# Side-chain replacements in a minibinder against a solute-binding protein

The target is a solute-binding protein family 3/N-terminal domain-containing protein from the Terrabacteria group.

Target sequence: MNARYPAVLTLLAIAIAACIPQPPEETPTPTPRATSARPRFELATYMYALQTKGRIRIGVLDKAIPFAVHDSSGLRTGFEVDLGRELAKAIFGPQQDPDSVIEWVSVDPTTAVSALTTLRADVTIARLAAPAAGTGSDAPIDLTDPYFLTGERILVKSSNAEIKDLPDLDTQTVCVQRDTAVAEHVVEASAFARTLALDTYASCLGALRQGQVDAIGADEAILWNLVKLDPDTKLVGRFVTTERYSIGMKKNAAGDRQGFLPFLNAWLADAIRDGTWARLYAQDIKTYSGETKTTPSQ

Starting binder sequence: SIRKFKNPKEFEEWVFEQLVDAILKIQFGGISDEEGAELIKKTLEEILENLDALPEETKKEFSEVIEIAEKTVKALS

Modelled complex:
């Protein structure tokens, strides 16, 4: 009789794959635009300065599947990385190999803002939201309109027929990671939900599998990973909370970023409208999340 | 450290949780590839240590897990 532990064997394979350097994945060759000319910018704009310099420095995360990954071979992949490549094409032209004009800058949540203010990066595409960037006219950076809408959601067993949305959490027990605000957010969204705080989401998943809790509350991206690790789970319902990710840039001071924020916003709006955003989502997120998502709206 | 397990099912659930926790830390924990490889190695070593303390009949049920874990630890050493 062969061993009967398919879930453990699957996780072993996933863990091993995470340790082995992957062969360089060929970045999809950009589809050439048959009639596109190189963009022209007015001399006083920051886009002109970037185009003249022939280089843009883009701050991205190193380990944030499925948004940005920097592997040991030096390859960068993910939705935010590919959005950066589209930005480079918008500044340098669709025929330009974007990787030849991009200088990638590794950032994390503690350095994304300082990378902009100390001029290590021209933009960050790094899951930056307004609270982390500061607020008001005194904020050290500017943010574009959002490129991604996300938030905290609820995960249940696939067999769960009782929980379809937040009101169904009444008298249910929702596992959350200790020392996060998710417990408070769940109760704010469903006043009669119960919460159980555990040290890790792995323990929450164990508790869910054993019937000790009815659901897990977490950031959507964490839940996508849990579904991949245990396919007998599913996301349900609307966001418990919402969060909007924006591209960060140094705030324009005395013309040193002239026209840049309006350009980034217009470019992003065009990418959303013309299907570029949806293509990157399908390529980088949907294959990971298994979900269709509406485009971000302003 | 060696844990006590009531039955093979309890051990399986513990192994599952150890692997999920390691994978999430690699994907979201902000650790380098070298730190991730070390984390996996240590996780598997702990699993193997606890497996070795189990009754022989239980060890036979996990023979594929043992084989894969031992090969992986050796490869990461």

Every structure and outcome here is a computed prediction, and none rests on a measurement.

## The binder's first helix and nearby positions

Binder D21 rests against target A202, and binder Q27 against target I65. What happens with D21→I and Q27→Y?

Result: The mutant is computed to be strongly unfavorable relative to the start, which remains the running best. No reliable bound arrangement emerges, so contacts cannot explain the loss.

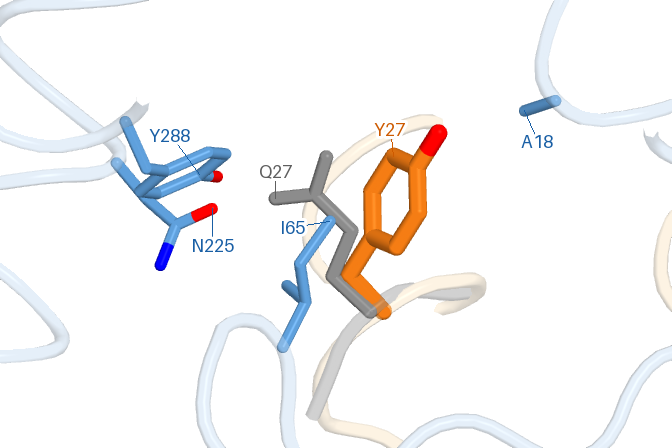
Q27→Y near target A18, I65, N225 and Y288, with the old side chain gray, the new one orange and target residues blue. Throughout, dashed lines are the polar contacts of just the one model drawn; the discussion ignores those that don't recur across predictions.

Binder F16 touches target A7, L11, L205, R209 and D230, while A37, in the binder's second helix, grazes target C19. How do F16→D and A37→I fare?

Result: The pair is computed to be unfavorable. D16 keeps target L11 and forms a salt bridge with target R209 but loses its other partners, and I37 remains peripheral. The added charge pair probably cannot make up for the ring's broad nonpolar surface.

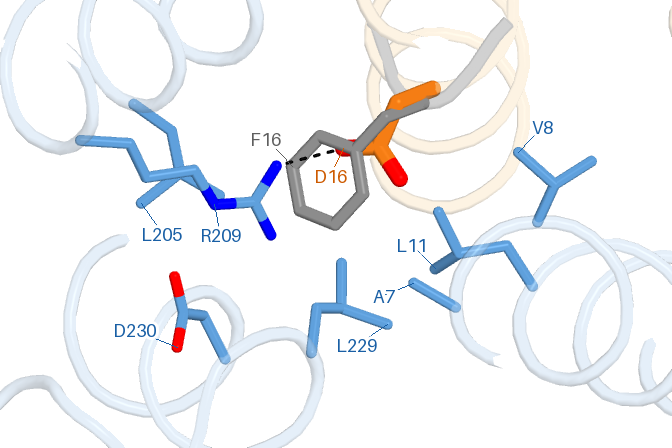
F16→D among target A7, L11, L205, R209 and D230.

Binder E13 forms a salt bridge with target R209. What does E13→Y do?

Result: The replacement is computed to be about neutral and is not kept. Y13 lies against target Q210, and binder E12 takes over the bridge to target R209, which may offset the loss.

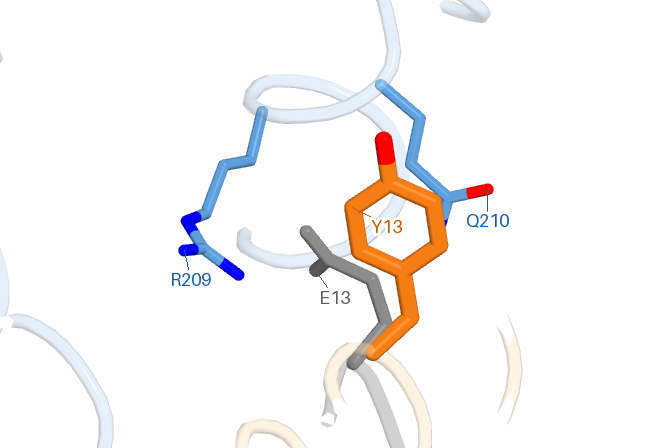
E13→Y beside target R209 and Q210.

What if E13→Y comes with F16→I, changing both that salt bridge and the binder's ring between target L11 and L205?

Result: This combination is computed to be strongly unfavorable, with no dependable placement on the target. Since E13→Y alone changes little, F16→I is the likely cause, perhaps because a short, branched side chain cannot fill the ring's space.

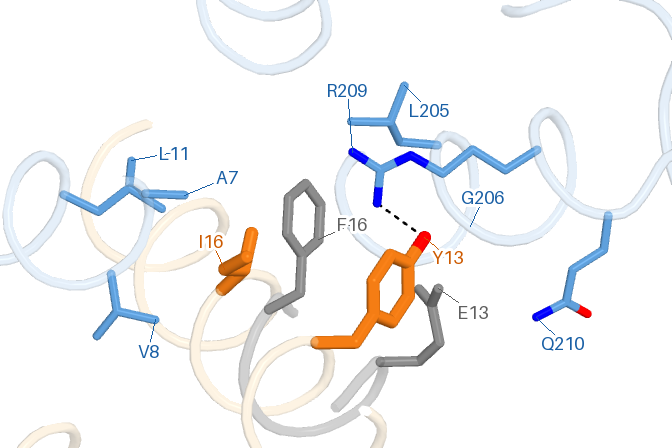
F16→I and E13→Y with target A7, L11, L205, R209 and Q210.

Binder E12 touches target Y5, and binder L24 meets target L226 and L229. What follows from E12→D and L24→K?

Result: The effect is computed to be strongly unfavorable, and the binding mode becomes uncertain. Placing a charged lysine against the target's leucines is plausibly costly, though the shorter acid at binder position 12 may contribute.

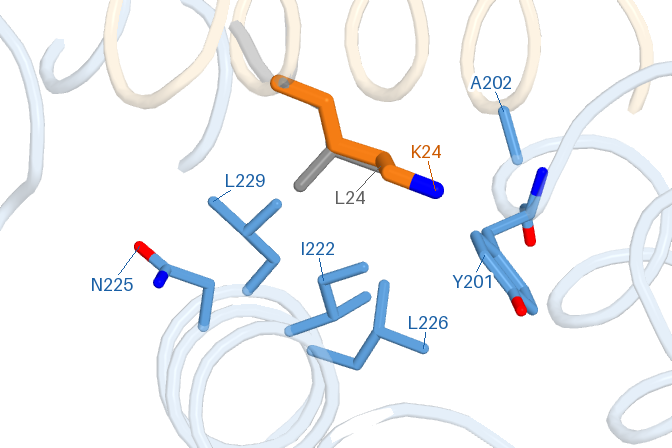
L24→K, with the mutant laid onto the earlier design's pose, near target Y201, N225, L226 and L229.

Binder E17 lies against target G206, while G30, in the loop after the binder's first helix, has no steady partner. How do E17→V and G30→N compare with the running best?

Result: Together they are computed to be strongly favorable, and both enter the running best. V17 contacts target A202, and N30 brushes target D108. Valine may suit this small nonpolar patch better than a carboxylate does, but neither replacement is tested alone.

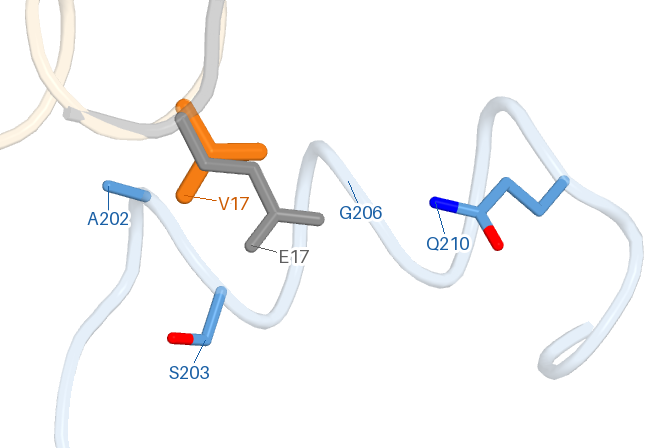
E17→V near target A202, S203, G206 and Q210.

Binder F16 still spans target A7, L11, L205, R209 and D230, and binder I23 touches target L11, I14, A15 and L229. What comes of F16→V with I23→L?

Result: The mutant is computed to be unfavorable. V16 reaches only target L11 and R209, L23 loses target L11, and binder K9 sits near the likewise positive target R209. Thinner packing and charge repulsion could both matter.

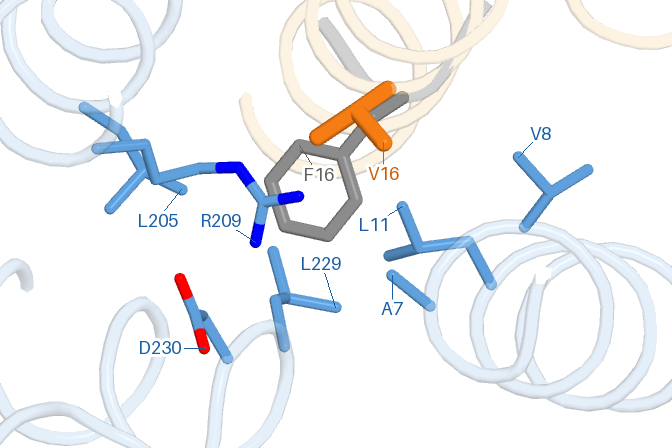
F16→V among target A7, L11, L205, R209 and D230.

Binder E13 pairs with target R209, and I40, in the binder's second helix, contacts target A15 and C19. What do E13→Q and I40→L bring?

Result: They are computed to be favorable and join the running best. Q13 hydrogen-bonds to target R209, Q210 and the backbone of G206, while binder E12 picks up the salt bridge. L40 keeps the same partners, and binder I26 gains target A18. An amide both donates and accepts hydrogen bonds, which may suit this polar patch, although L40 could share the credit.

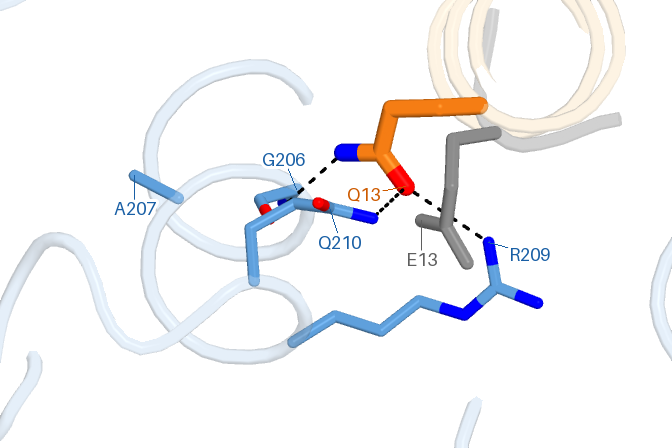
E13→Q with target G206, A207, R209 and Q210.

## The nonpolar faces of the helices

Binder L19 sits against target L11 and L12, and binder L24 against target L226 and L229. How does the design respond to L19→V and L24→K?

Result: The change is computed to be strongly unfavorable, leaving no trustworthy model of the complex. Both mutants carrying K24 fare this way, which suggests that charge is poorly tolerated there, although each includes another replacement.

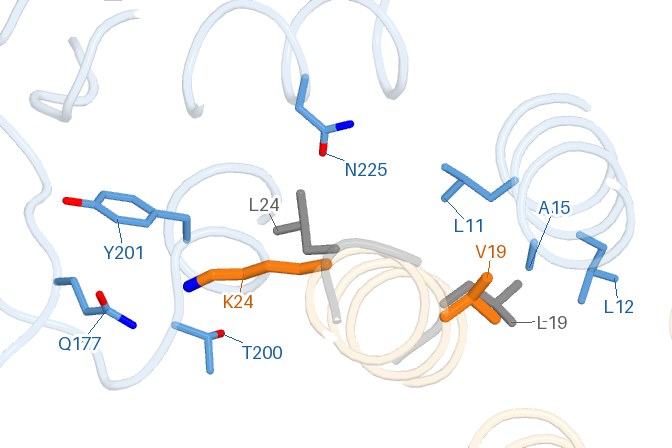
L24→K and L19→V near target L11, L12, A15, Y201 and N225.

Binder F16 contacts target A7, L11, L205 and R209, and binder V17 contacts target A202. What about F16→L with V17→K?

Result: This pair is computed to be strongly unfavorable, and the binder cannot be placed with confidence. Leucine may underfill the ring's site, and lysine may sit badly on the alanine patch; their effects cannot be separated.

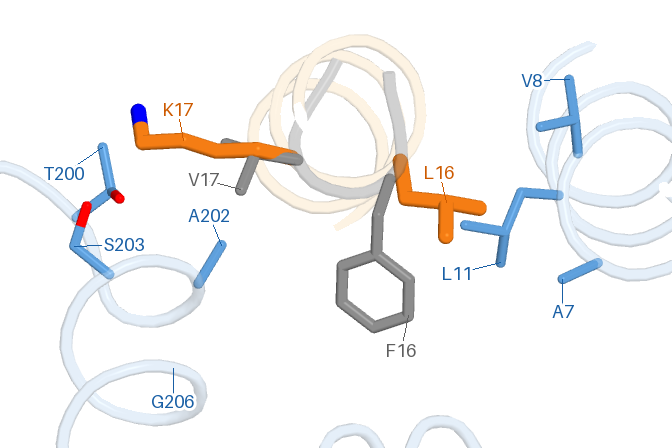
F16→L and V17→K near target A7, L11, A202 and G206.

Binder V15 touches target V8, and V65, in the binder's third helix, touches target V8 and L12. Where do V15→Y and V65→L lead?

Result: The mutant is computed to be unfavorable. The binder shifts, leaving Y15 without a steady partner and L65 against target L229. Binder E12 loses target Y5 and V8, and binder Q13 loses its bond to target G206. The larger side chains may not fit against the target's N-terminal helix.

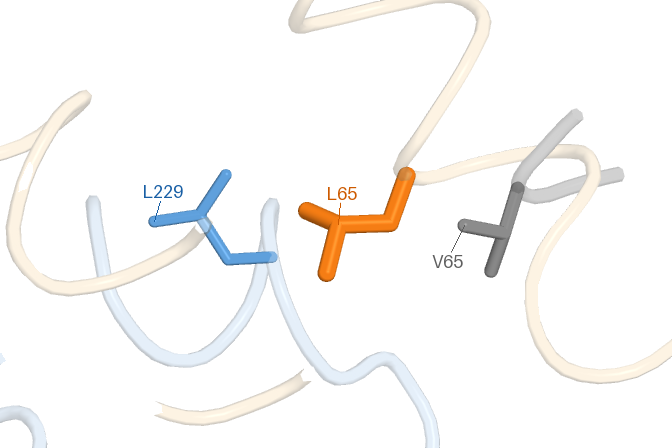
V65→L near target L229, with the old binder laid onto the new pose.

## The first helix and the loop that follows it

Binder Q13 hydrogen-bonds to target G206, R209 and Q210, while binder loop residue G29 only skims target K63. What is the effect of Q13→M and G29→E?

Result: It is computed to be unfavorable. M13 touches the same residues without those hydrogen bonds, and E29 forms no salt bridge with target K63. The lost bonds are a plausible cause, though contacts also change around binder positions 24 to 28.

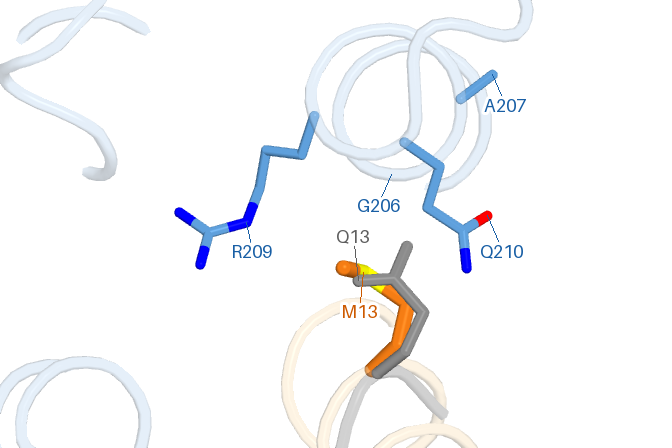
Q13→M beside target G206, A207, R209 and Q210.

Binder V20 nestles among target L11, A202, L205 and L229. What happens when V20→T is combined with G29→D, at the fringe of target K63?

Result: The replacements are computed to be unfavorable. T20 loses target L11 and L205, and D29 hardly engages target K63. A hydroxyl probably suits this nonpolar site poorly, but losing the flexible loop glycine could also hurt both this mutant and the previous one.

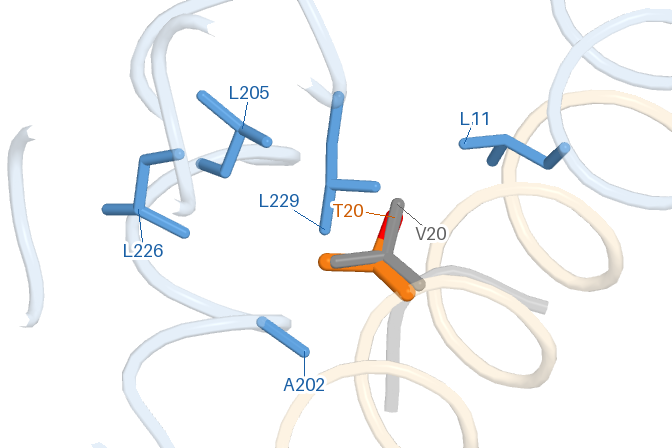
V20→T among target L11, A202, L205, L226 and L229.

F28, at the end of the binder's first helix, contacts target I65 and N225. How does F28→M fare?

Result: The replacement is computed to be favorable and is carried into the running best. M28 lies against target A221 and N225. Binder Q27 and N30 gain hydrogen bonds to the target backbone at I65 and D62 respectively, while binder I31 loses one to target K63. Flexible methionine may let this end of the helix settle against the target's loop.

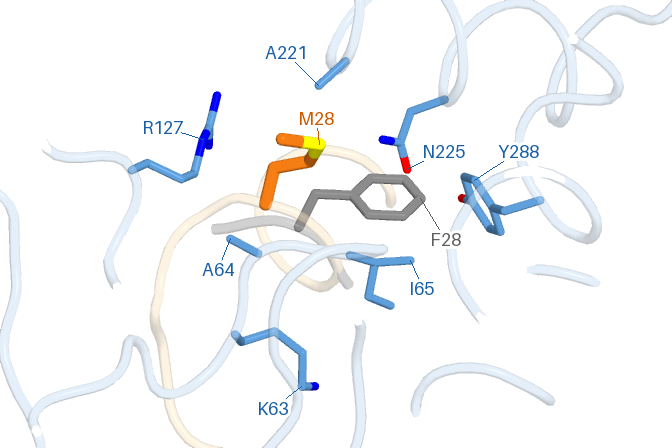
F28→M with target K63, A64, I65, A221 and N225.

## Acidic positions on the first and third helices

E61, in the binder's third helix, forms a salt bridge with target R4 and a hydrogen bond with target Y5. What does E61→Q change?

Result: The mutant is computed to be roughly neutral and is not kept. Q61 retains the hydrogen bond but loses the salt bridge, suggesting that the charge pair adds little.

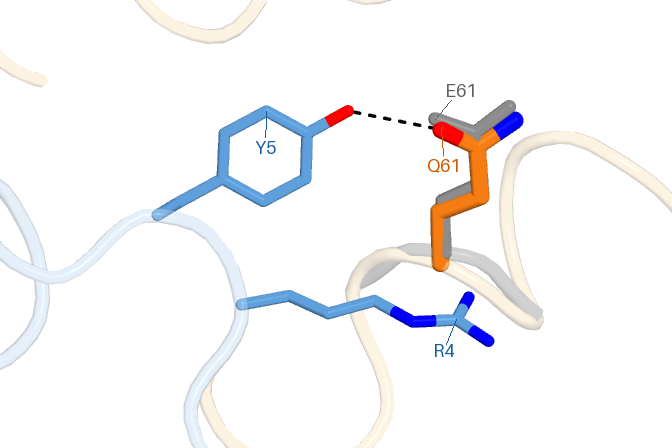
E61→Q beside target R4 and Y5.

Binder D21 still rests against target A202. What does D21→I do by itself?

Result: It is computed to be strongly unfavorable. I21 still touches target A202, and binder M28 gains target I222, so the contacts do not explain the drop. This replacement might also account for the earlier loss when it is paired with Q27→Y.

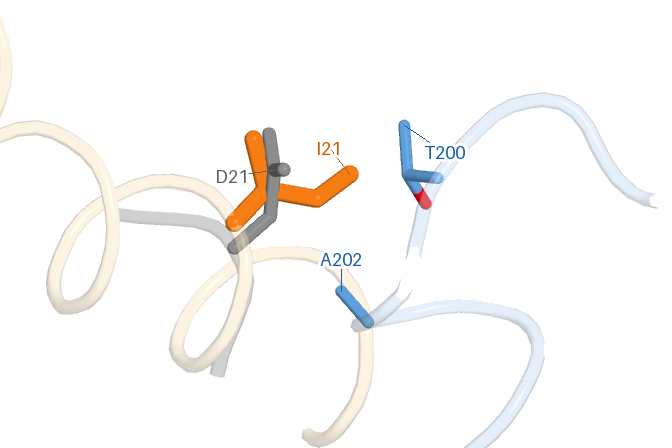
D21→I beside target T200 and A202.

What if binder E61, the partner of target R4 and Y5, becomes nonpolar through E61→I?

Result: The effect is computed to be about neutral, and the running best stands. I61 touches target A3 and Y5 with neither the salt bridge nor the hydrogen bond, so nonpolar contact appears to serve about as well here.

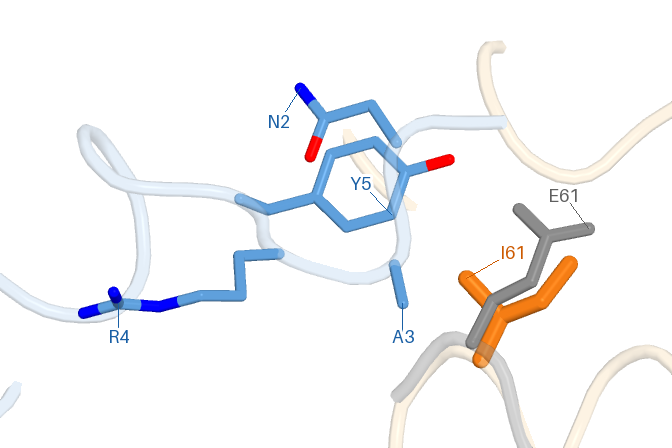
E61→I near target N2, A3, R4 and Y5.

## The whole interface

The best design overall carries E13→Q, E17→V, F28→M, G30→N and I40→L. It is computed to be strongly favorable relative to the start, and its interface is predicted with confidence.

Final binder sequence: SIRKFKNPKEFEQWVFVQLVDAILKIQMGNISDEEGAELLKKTLEEILENLDALPEETKKEFSEVIEIAEKTVKALS

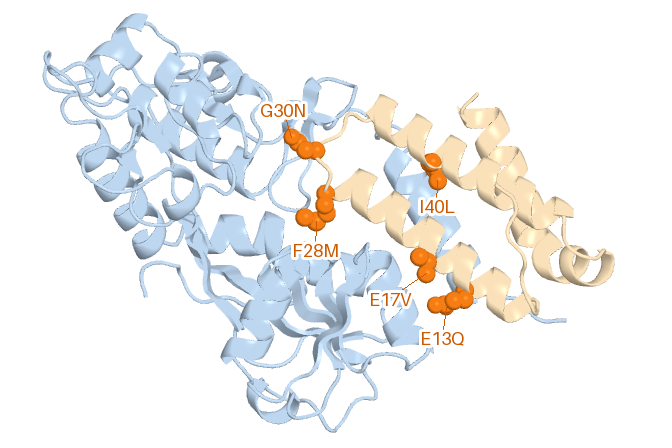
The whole final complex, with the target pale blue, the binder pale orange and the side chains that differ from the start as orange spheres.

The predictions favor a nonpolar face on the binder's first helix, where F16, L19, V20, I23 and L24 meet target L11, L12, A15, L205, L226 and L229. Binder position 16 appears to need its aromatic ring, since every mutant lacking it loses ground. The clearest single-position preferences on the binder are methionine over phenylalanine at 28 and aspartate over isoleucine at 21.

On the evidence of paired replacements, the predictions also favor binder V17 together with N30, and a hydrogen-bonding Q13 together with L40. With the same caveat, they argue against lysine at binder positions 17 and 24, a polar side chain at 20, extra bulk at 15 and 65, and an acid in place of G29. Binder position 61 is permissive, accepting glutamate, glutamine or isoleucine about equally.